# Nanobody variants against a DUF1203 domain-containing protein

Target, a bacterial DUF1203 domain-containing protein: MKNDFLILPLDGNLFAEEHQATLMAAGARWVEVDSRPAFPCRVTLEEAKVGERVLLLTFCHHETESPYKATGPIFVREQAKTVTLSVNEVPPVLRHRLLSLRGYAANGEMLDADVTEGADVQSVIDCLFDNAAIEYIHIHNAKQGCFSCKVVRA

Starting nanobody binder, numbered sequentially along the chain: EVQLLESGGGLVQPGGSLRLSCAASGRTSSIAVMAWFRQAPGKERELVSEILLFGGTNYADSVKGRFTISRDNSKNTLYLQMNSLKPEDTAVYYCNAVSLSEKGPGDYWGQGTLVTVSS

Here is the predicted structure of the unmutated complex.
């Protein structure tokens, strides 16, 4: 692998208790996890467990001036603590999914994209980063289309 | 940052109409909801109406059927059409925007525009 990378979760402080009134005013709501874990958290990069509740909200995950600006739904576990990942580490929640990878220039224009099984995501990240103009990658779940996480060069 | 600038307030007789405008500028792409609030003298600020990013609207019971909130995304402008105005609608009207992005939740307010309903 030629290009070291770091997968970045959302910062848990964005969803801290001090922001709850503002989040609810913007339409966030609590959802009970009541059957199978199917609620991937964007802060811990783990599936929420039955018996937890998760925050569901509309979130601007690509805030840019380009036409590729994007807002969409995310889940965040109650009291989620930001996960720390090592260089080239892929969280298990990604390995079991079909993923869309979107490579962006610094100005937020999409330069390249690919779809892959999560088991192959490291090789696809490496391939996309062979283009030096790609500054960061967004990973989405290919089926539902939801934003998952950001990837930067390490 | 988001800047909000209200206009369209003024003096109007009971039963009259006014249209308030709120021009949004700056980092507007992360705005999830926009709203109108009002504050009458000696009273707490109250929500009048709100519009969510994808078009859902809510109204205070006191204004339902008389007020209509709308947004022109091409101009980044929020409107409040106020019909059948009553003296009880007299207040300073504030534009509010709430944003949600990696820069954190943002809560932005305009300076307000005065609406007076008096015979």
């Amino acid at each position: 692998m030629k290009n070291d990378f770091l997968i970045l979760p959302l910062d848990g402080n964005l969803f801290a208790e001090e922001h709850q009134a503002t989040l609810m005013a913007a339409g966030a709501r609590w959802v009970e996890v009541d059957s199978r874990p199917a609620f991937p958290c964007r802060v811990t990069l783990e599936e929420a467990k039955v018996g937890e509740r998760v925050l569901l909200l509309t979130f601007c995950h690509h805030e840019t001036e380009s036409p590729y600006k994007a807002t969409g739904p995310i889940f965040v576990r109650e009291q989620a603590k930001t996960v720390t990942l090592s260089v080239n580490e892929v969280p298990p929640v990604l390995r079991h999914r079909l993923l869309s990878l979107r490579g962006y220039a610094a100005n937020g224009e999409m330069l390249d994209a690919d779809v892959t099984e999560g088991a192959d995501v490291q090789s696809v990240i490496d391939c996309l980063f062979d283009n030096a103009a790609i500054e960061y990658i967004h990973i989405h779940n290919a089926k539902q289309g939801c934003f998952s996480c950001k990837v930067v060069r390490a | 940052e988001v800047q909000l600038l209200e206009s369209g307030g003024g003096l109007v007789q009971p039963g009259g109409s006014l249209r308030l405008s709120c021009a949004a500028s700056g980092r507007t792409s992360s705005i999830a909801v926009m709203a109108w609030f009002r504050q009458a003298p000696g009273k707490e600020r109250e929500l009048v109406s709100e519009i969510l990013l994808f078009g859902g609207t809510n109204y205070a019971d006191s204004v339902k059927g008389r007020f209509t909130i709308s947004r022109d995304n091409s101009k980044n402008t929020l409107y409040l059409q106020m019909n059948s105005l009553k003296p009880e609608d007299t207040a300073v009207y504030y534009c509010n925007a709430v944003s949600l992005s990696e820069k954190g939740p943002g809560d932005y307010w305009g300076q307000g525009t005065l609406v007076t309903v008096s015979s």

All structures and binding outcomes here were computed rather than measured, and would need confirming by experiment.

## 1. Ser30Ala

Carrying Ser30Ala, the binder was predicted to bind better than the starting design. Ser30, in CDR1, had packed against target Cys60 and Glu63 and hydrogen-bonded to the glutamate. Alanine kept only the Cys60 contact, which suggested that a small nonpolar side chain suited this spot and that the hydrogen bond was dispensable. This variant became the running best.

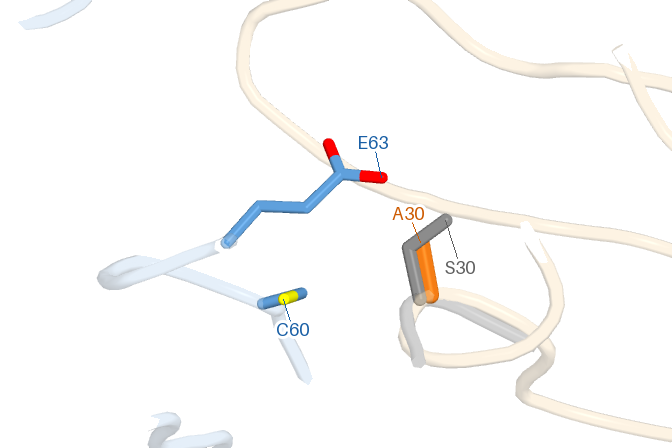
Ser30Ala, with the old side chain in gray, the new one in orange, and target Cys60 and Glu63 in blue. Only one of the repeated predictions is pictured each time, with dashes for its possible hydrogen bonds; the text follows the consensus of the predictions, so the two can differ.

## 2. Ala30Asn

In the Ala30Asn variant, predicted recognition of the target was far poorer than for the running best. Alanine had rested against target Cys60, but with asparagine at this CDR1 position, no reliable bound arrangement emerged. The larger, polar amide may have fitted badly, though there were no contacts to confirm it. Ala30 stayed.

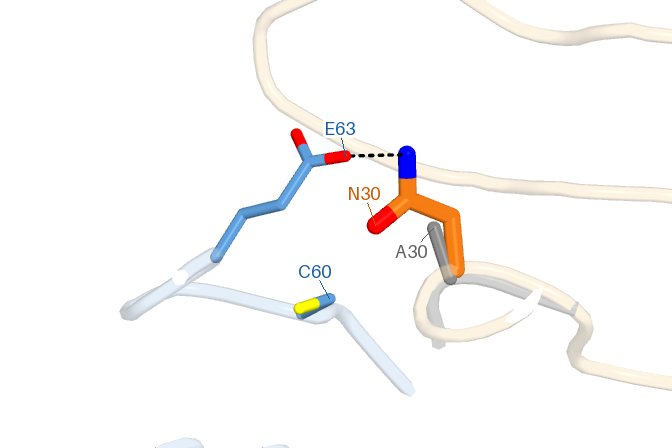
Ala30Asn beside target Cys60 and Glu63.

## 3. Lys103His

In the Lys103His variant, the binder's modelled hold on the target was weaker. Lys103, in CDR3, had only grazed target Leu14 and Glu63, whereas histidine formed a hydrogen bond to Glu63. Histidine is mostly uncharged at neutral pH, so the new bond may not have repaid the loss of a positive charge near the glutamate. Lysine was retained.

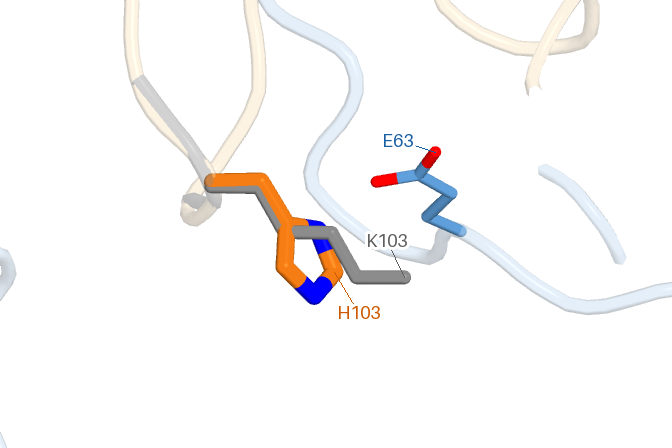
Lys103His with target Glu63.

## 4. Ser101Arg

Incorporating Ser101Arg was predicted to reduce affinity sharply. Ser101, in CDR3, had sat against target Cys60 while hydrogen-bonding to Glu63. The arginine variant could not be placed on the target with confidence. Its charge might have complemented the glutamate, but the long side chain probably could not reproduce serine's close fit. The replacement was dropped.

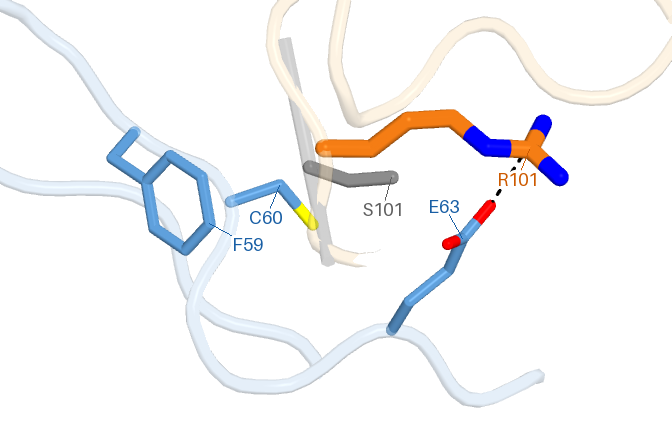
Ser101Arg with target Phe59, Cys60 and Glu63.

## 5. Gly106Trp

Once Gly106Trp was made, the binder was expected to grip the target about as tightly as the running best did. Gly106, in CDR3, had brushed target Thr22, and tryptophan found no lasting partner. Next door, binder Pro105 traded target Thr22 for Leu14. The large ring apparently added nothing useful to the interface, and glycine stayed.

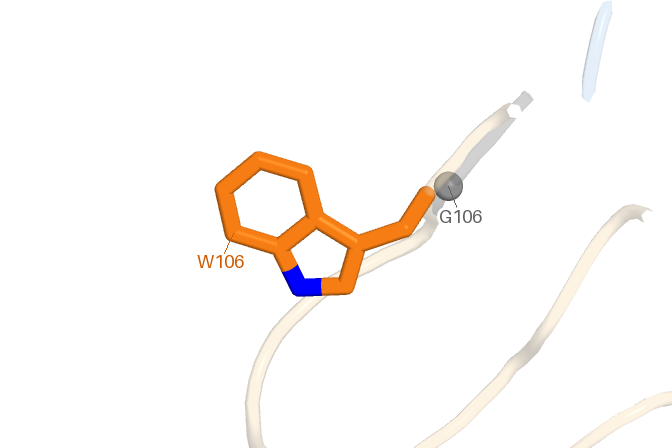
Gly106Trp, with no target residue near enough to be drawn.

## 6. Ala32Asn

Compared with the running best, Ala32Asn produced tighter predicted binding. Ala32, in CDR1, had scarcely reached target Ala26. Asparagine packed against that helix residue and hydrogen-bonded to its backbone, while binder Ala30 gained contact with target Glu63. The longer side chain plausibly closed a gap, its amide able to engage main-chain atoms beside a nonpolar side chain. Asn32 was carried forward.

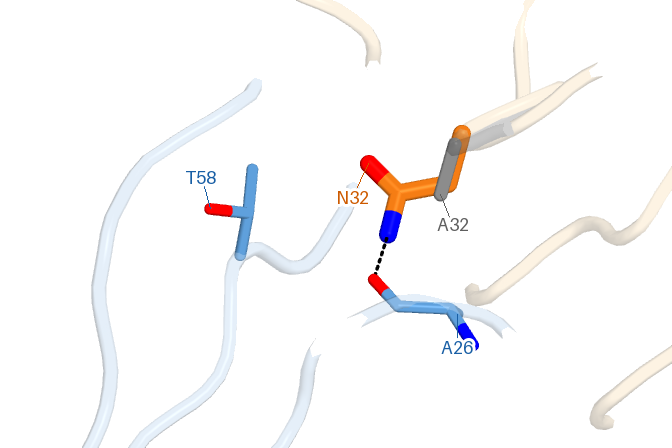
Ala32Asn beside target Ala26 and Thr58.

## 7. Asn32Thr

Carrying Asn32Thr, the binder was predicted to bind much like the running best. Threonine lost the backbone hydrogen bond and only skimmed target Ala26 and Thr58. Binder Leu100 exchanged target Ala26 for Leu57 and Phe59, and binder Arg27 lost its packing against target Glu63. The new hydrophobic contacts may have offset these losses, or the hydrogen bond may have mattered little. Asn32 remained.

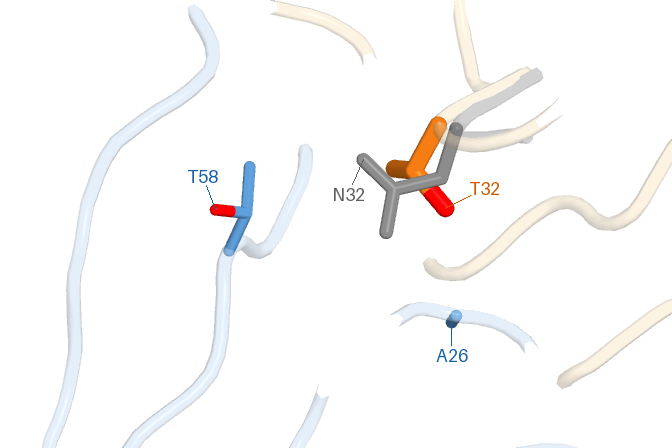
Asn32Thr with target Ala26 and Thr58.

## 8. Ala30His

In the Ala30His variant, computed recognition of the target was much poorer. Histidine kept alanine's contacts with target Cys60 and Glu63 and added a hydrogen bond to Glu63. Elsewhere, however, binder Arg27 came away from target Glu63, binder Ser101 left target Cys60, and binder Asn32 lost its bond to the target Ala26 backbone. Accommodating the ring seemed to unsettle both CDR1 and CDR3, and alanine was kept.

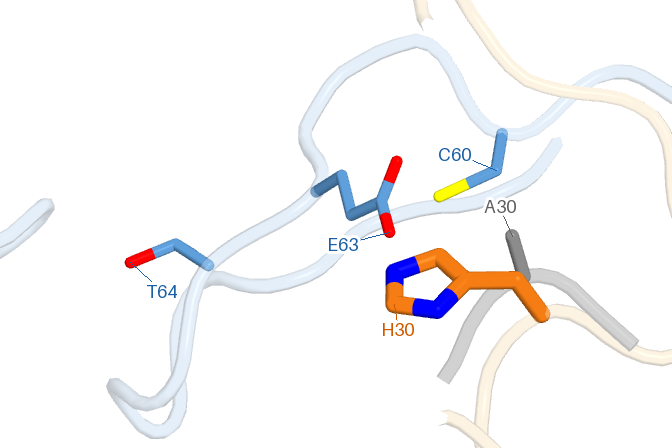
Ala30His with target Cys60, Glu63 and Thr64.

## 9. Pro105Ser

In the Pro105Ser variant, the binder's predicted hold on the target was weaker. The CDR3 proline had lain against target Leu14, His19 and Thr22, while serine made only glancing contact with Leu14 and His19. Target Ala26 also lost its packing with binder Val98 and Leu100 and its hydrogen bond with Asn32.

Binder Leu100 picked up target Leu14 and Phe59, and binder Ser101 packed against target Glu63, but these gains did not compensate. Proline's ring probably supplied both nonpolar surface and a restraint on loop shape, and it was retained.

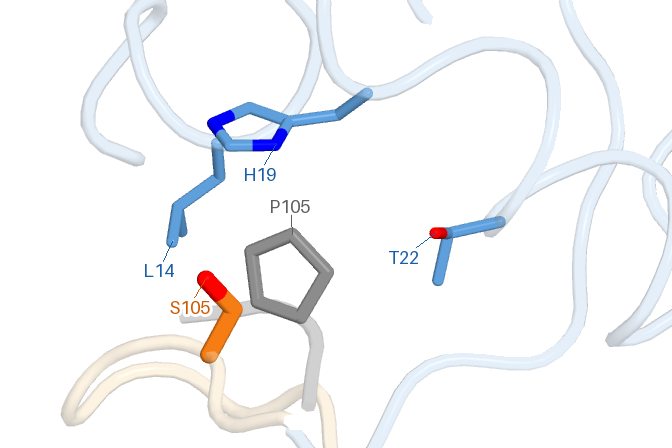
Pro105Ser near target Leu14, His19 and Thr22.

## 10. Val98Ile

Incorporating Val98Ile boosted predicted affinity. Valine at this CDR3 position had contacted target Ala26, and isoleucine, longer by one carbon, reached Ala25 as well. Broader nonpolar coverage of the helix was the likely benefit. The gain came even though binder Asn32 lost its hydrogen bond to the target Ala26 backbone. Ile98 joined the running best.

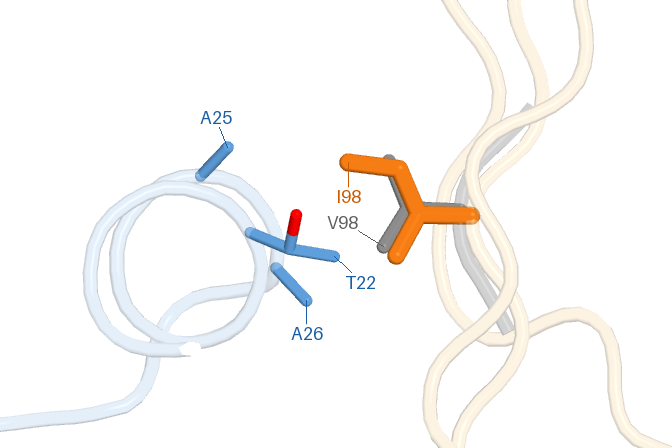
Val98Ile with target Thr22, Ala25 and Ala26.

## 11. Phe54Gly

Once Phe54Gly was made, the binder's modelled grip was about as tight as that of the running best. Phe54, in CDR2, had leaned on target Thr58, whereas glycine made no persistent contact. That a whole aromatic ring could go without evident cost suggested that this packing contributed little. With nothing gained, Phe54 stayed.

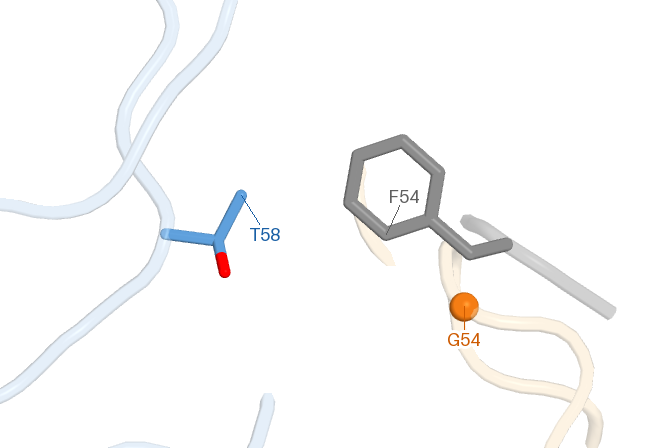
Phe54Gly beside target Thr58.

## 12. Lys103Arg

Set against the running best, Lys103Arg produced equivalent predicted binding. Lysine had lightly touched target Leu14 and Glu63, and arginine settled against Glu63. Taken with the poorer histidine variant, this suggested that positive charge mattered more at this CDR3 position than close contact did. The replacement was not carried forward.

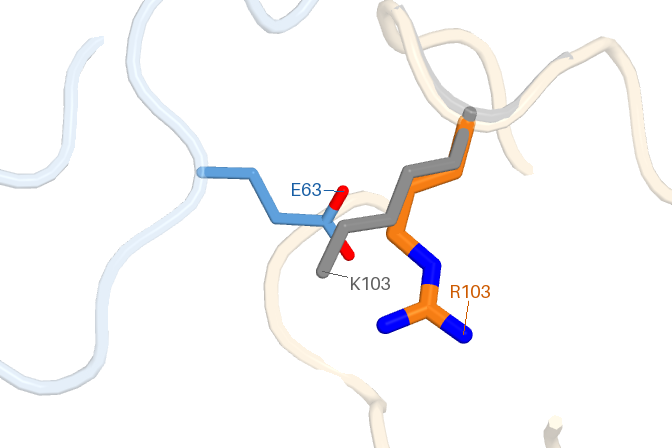
Lys103Arg with target Glu63.

## 13. Ser101Ile

Carrying Ser101Ile, the binder was predicted to bind far worse than the running best. Isoleucine touched target Glu63 but had no hydroxyl to hydrogen-bond with it, and serine's contact with target Cys60 disappeared. Binder Ala30 also lost contact with Glu63. Like the arginine result, this pointed to a need for a small polar residue, and Ser101 was kept.

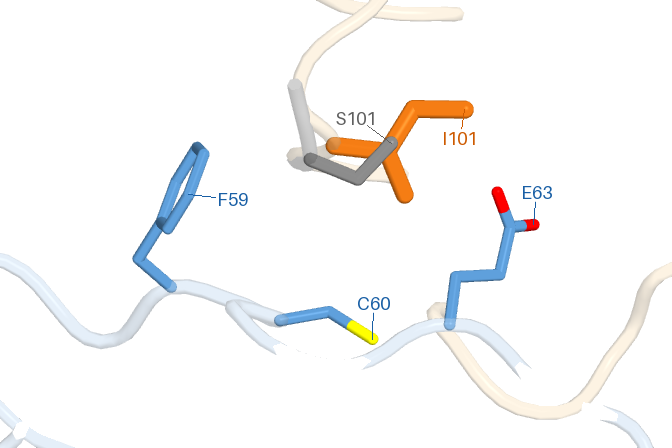
Ser101Ile near target Phe59, Cys60 and Glu63.

## 14. Val33Ala

In the Val33Ala variant, predicted recognition of the target was intact. Alanine at this CDR1 position still met target Ala26, as valine had. Binder Asn32 gained contact with target Thr58 and binder Leu52 with target Ala26, while binder Ser29 left target Lys69. Neighbouring side chains may have made up for the lost bulk. The running best kept Val33.

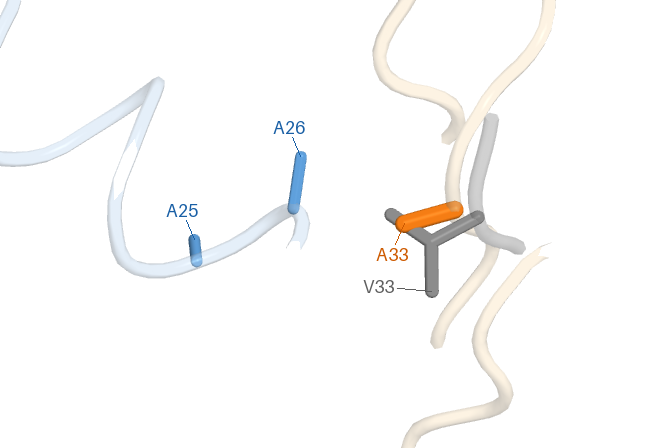
Val33Ala beside target Ala25 and Ala26.

## 15. Leu100Tyr

In the Leu100Tyr variant, the binder's computed hold on the target was far weaker. Leu100, in CDR3, had packed against target Leu23 and Ala26, with a main-chain hydrogen bond to the backbone of Cys60. Tyrosine preserved that bond and the Leu23 contact but lost Ala26. It also reached target Leu14, Phe15, Leu57 and Phe59 and hydrogen-bonded to the Leu14 backbone.

These richer contacts did not explain the decline. Crowding, or the cost of burying a hydroxyl among nonpolar residues, was a possible cause. Leucine stayed.

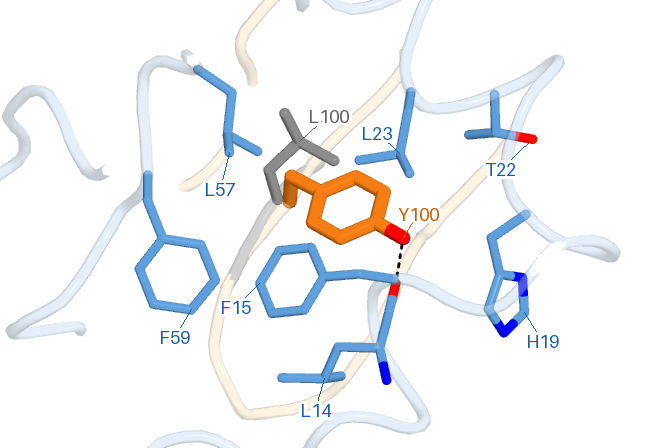
Leu100Tyr among target Leu14, Phe15, His19, Thr22, Leu23, Leu57 and Phe59.

## 16. Leu52Phe

Incorporating Leu52Phe was predicted to raise affinity. Leu52, in CDR2, had no consistent contact with the target in the running best, while phenylalanine reached target Ala26 and Gly27. Such small residues leave a shallow surface on which an aromatic ring can lie, and this probably outweighed the lost contact between binder Ser29 and target Lys69. Phe52 was carried forward.

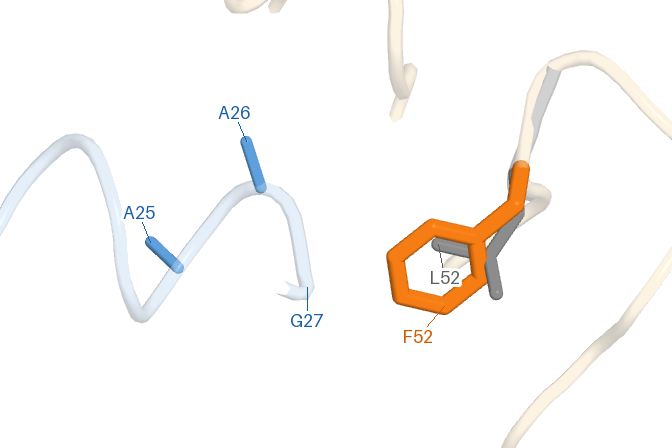
Leu52Phe with target Ala25, Ala26 and Gly27.

## 17. Ala30Lys

Once Ala30Lys was made, the binder was expected to grip the target much more loosely than the running best did. Alanine had packed against target Cys60 and Glu63. Lysine kept Cys60 and formed a salt bridge with Glu63, and binder Pro105 regained target Thr22. These contacts did not account for the loss, but the asparagine and histidine results likewise suggested a size limit here. Ala30 remained.

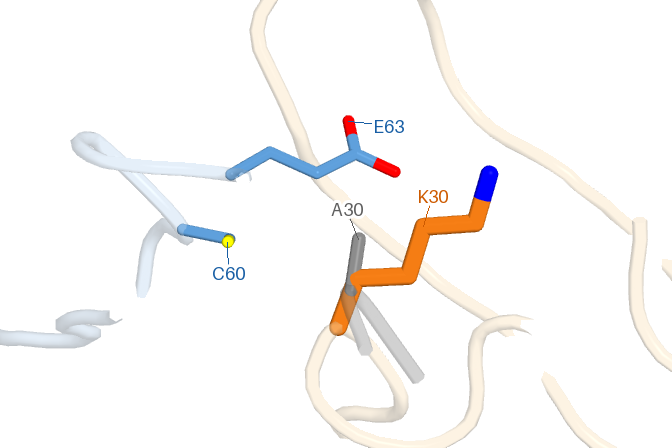
Ala30Lys beside target Cys60 and Glu63.

## The resulting design

The overall best design was Ser30Ala/Ala32Asn/Leu52Phe/Val98Ile. It was predicted to bind far better than the starting nanobody, and its interface was modelled with confidence. In that complex, binder Asn32 hydrogen-bonded to the backbone of target Thr58 rather than Ala26.

Final sequence: EVQLLESGGGLVQPGGSLRLSCAASGRTSAINVMAWFRQAPGKERELVSEIFLFGGTNYADSVKGRFTISRDNSKNTLYLQMNSLKPEDTAVYYCNAISLSEKGPGDYWGQGTLVTVSS

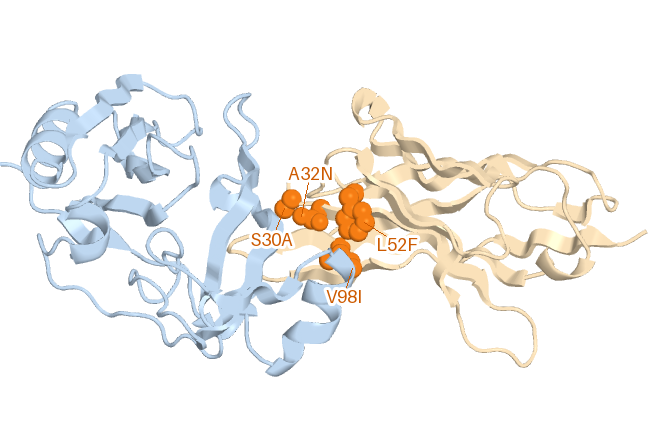
The whole final complex, with the target in pale blue, the binder in pale orange and the side chains that differ from the start as orange spheres.

## What the predictions favored for this target

Around target Ala25, Ala26 and Gly27, the predictions favored fuller nonpolar coverage, supplied by binder Ile98 and Phe52. Nearby, binder position 32 did better with asparagine than alanine and accepted threonine, while position 33 took valine or alanine.

At target Cys60 and Glu63, they favored small binder residues: alanine at position 30 and a hydrogen-bonding serine at 101. A positive side chain, lysine or arginine, suited position 103. In CDR3, Leu100 joined packing against the target helix to a backbone bond with target Cys60, and Pro105 rested on target His19. Binder Leu53 contacted target Thr71, and binder Glu102 contacted target Leu10 and Phe59, but neither was varied. Removing the ring at binder position 54 or adding one at 106 made little difference.

The predictions argued against larger side chains at binder positions 30 and 101, tyrosine at 100, histidine at 103 and serine at 105. An added hydrogen bond or salt bridge to target Glu63 did not by itself improve predicted binding, and a side chain's fit to the available space appeared to count for more.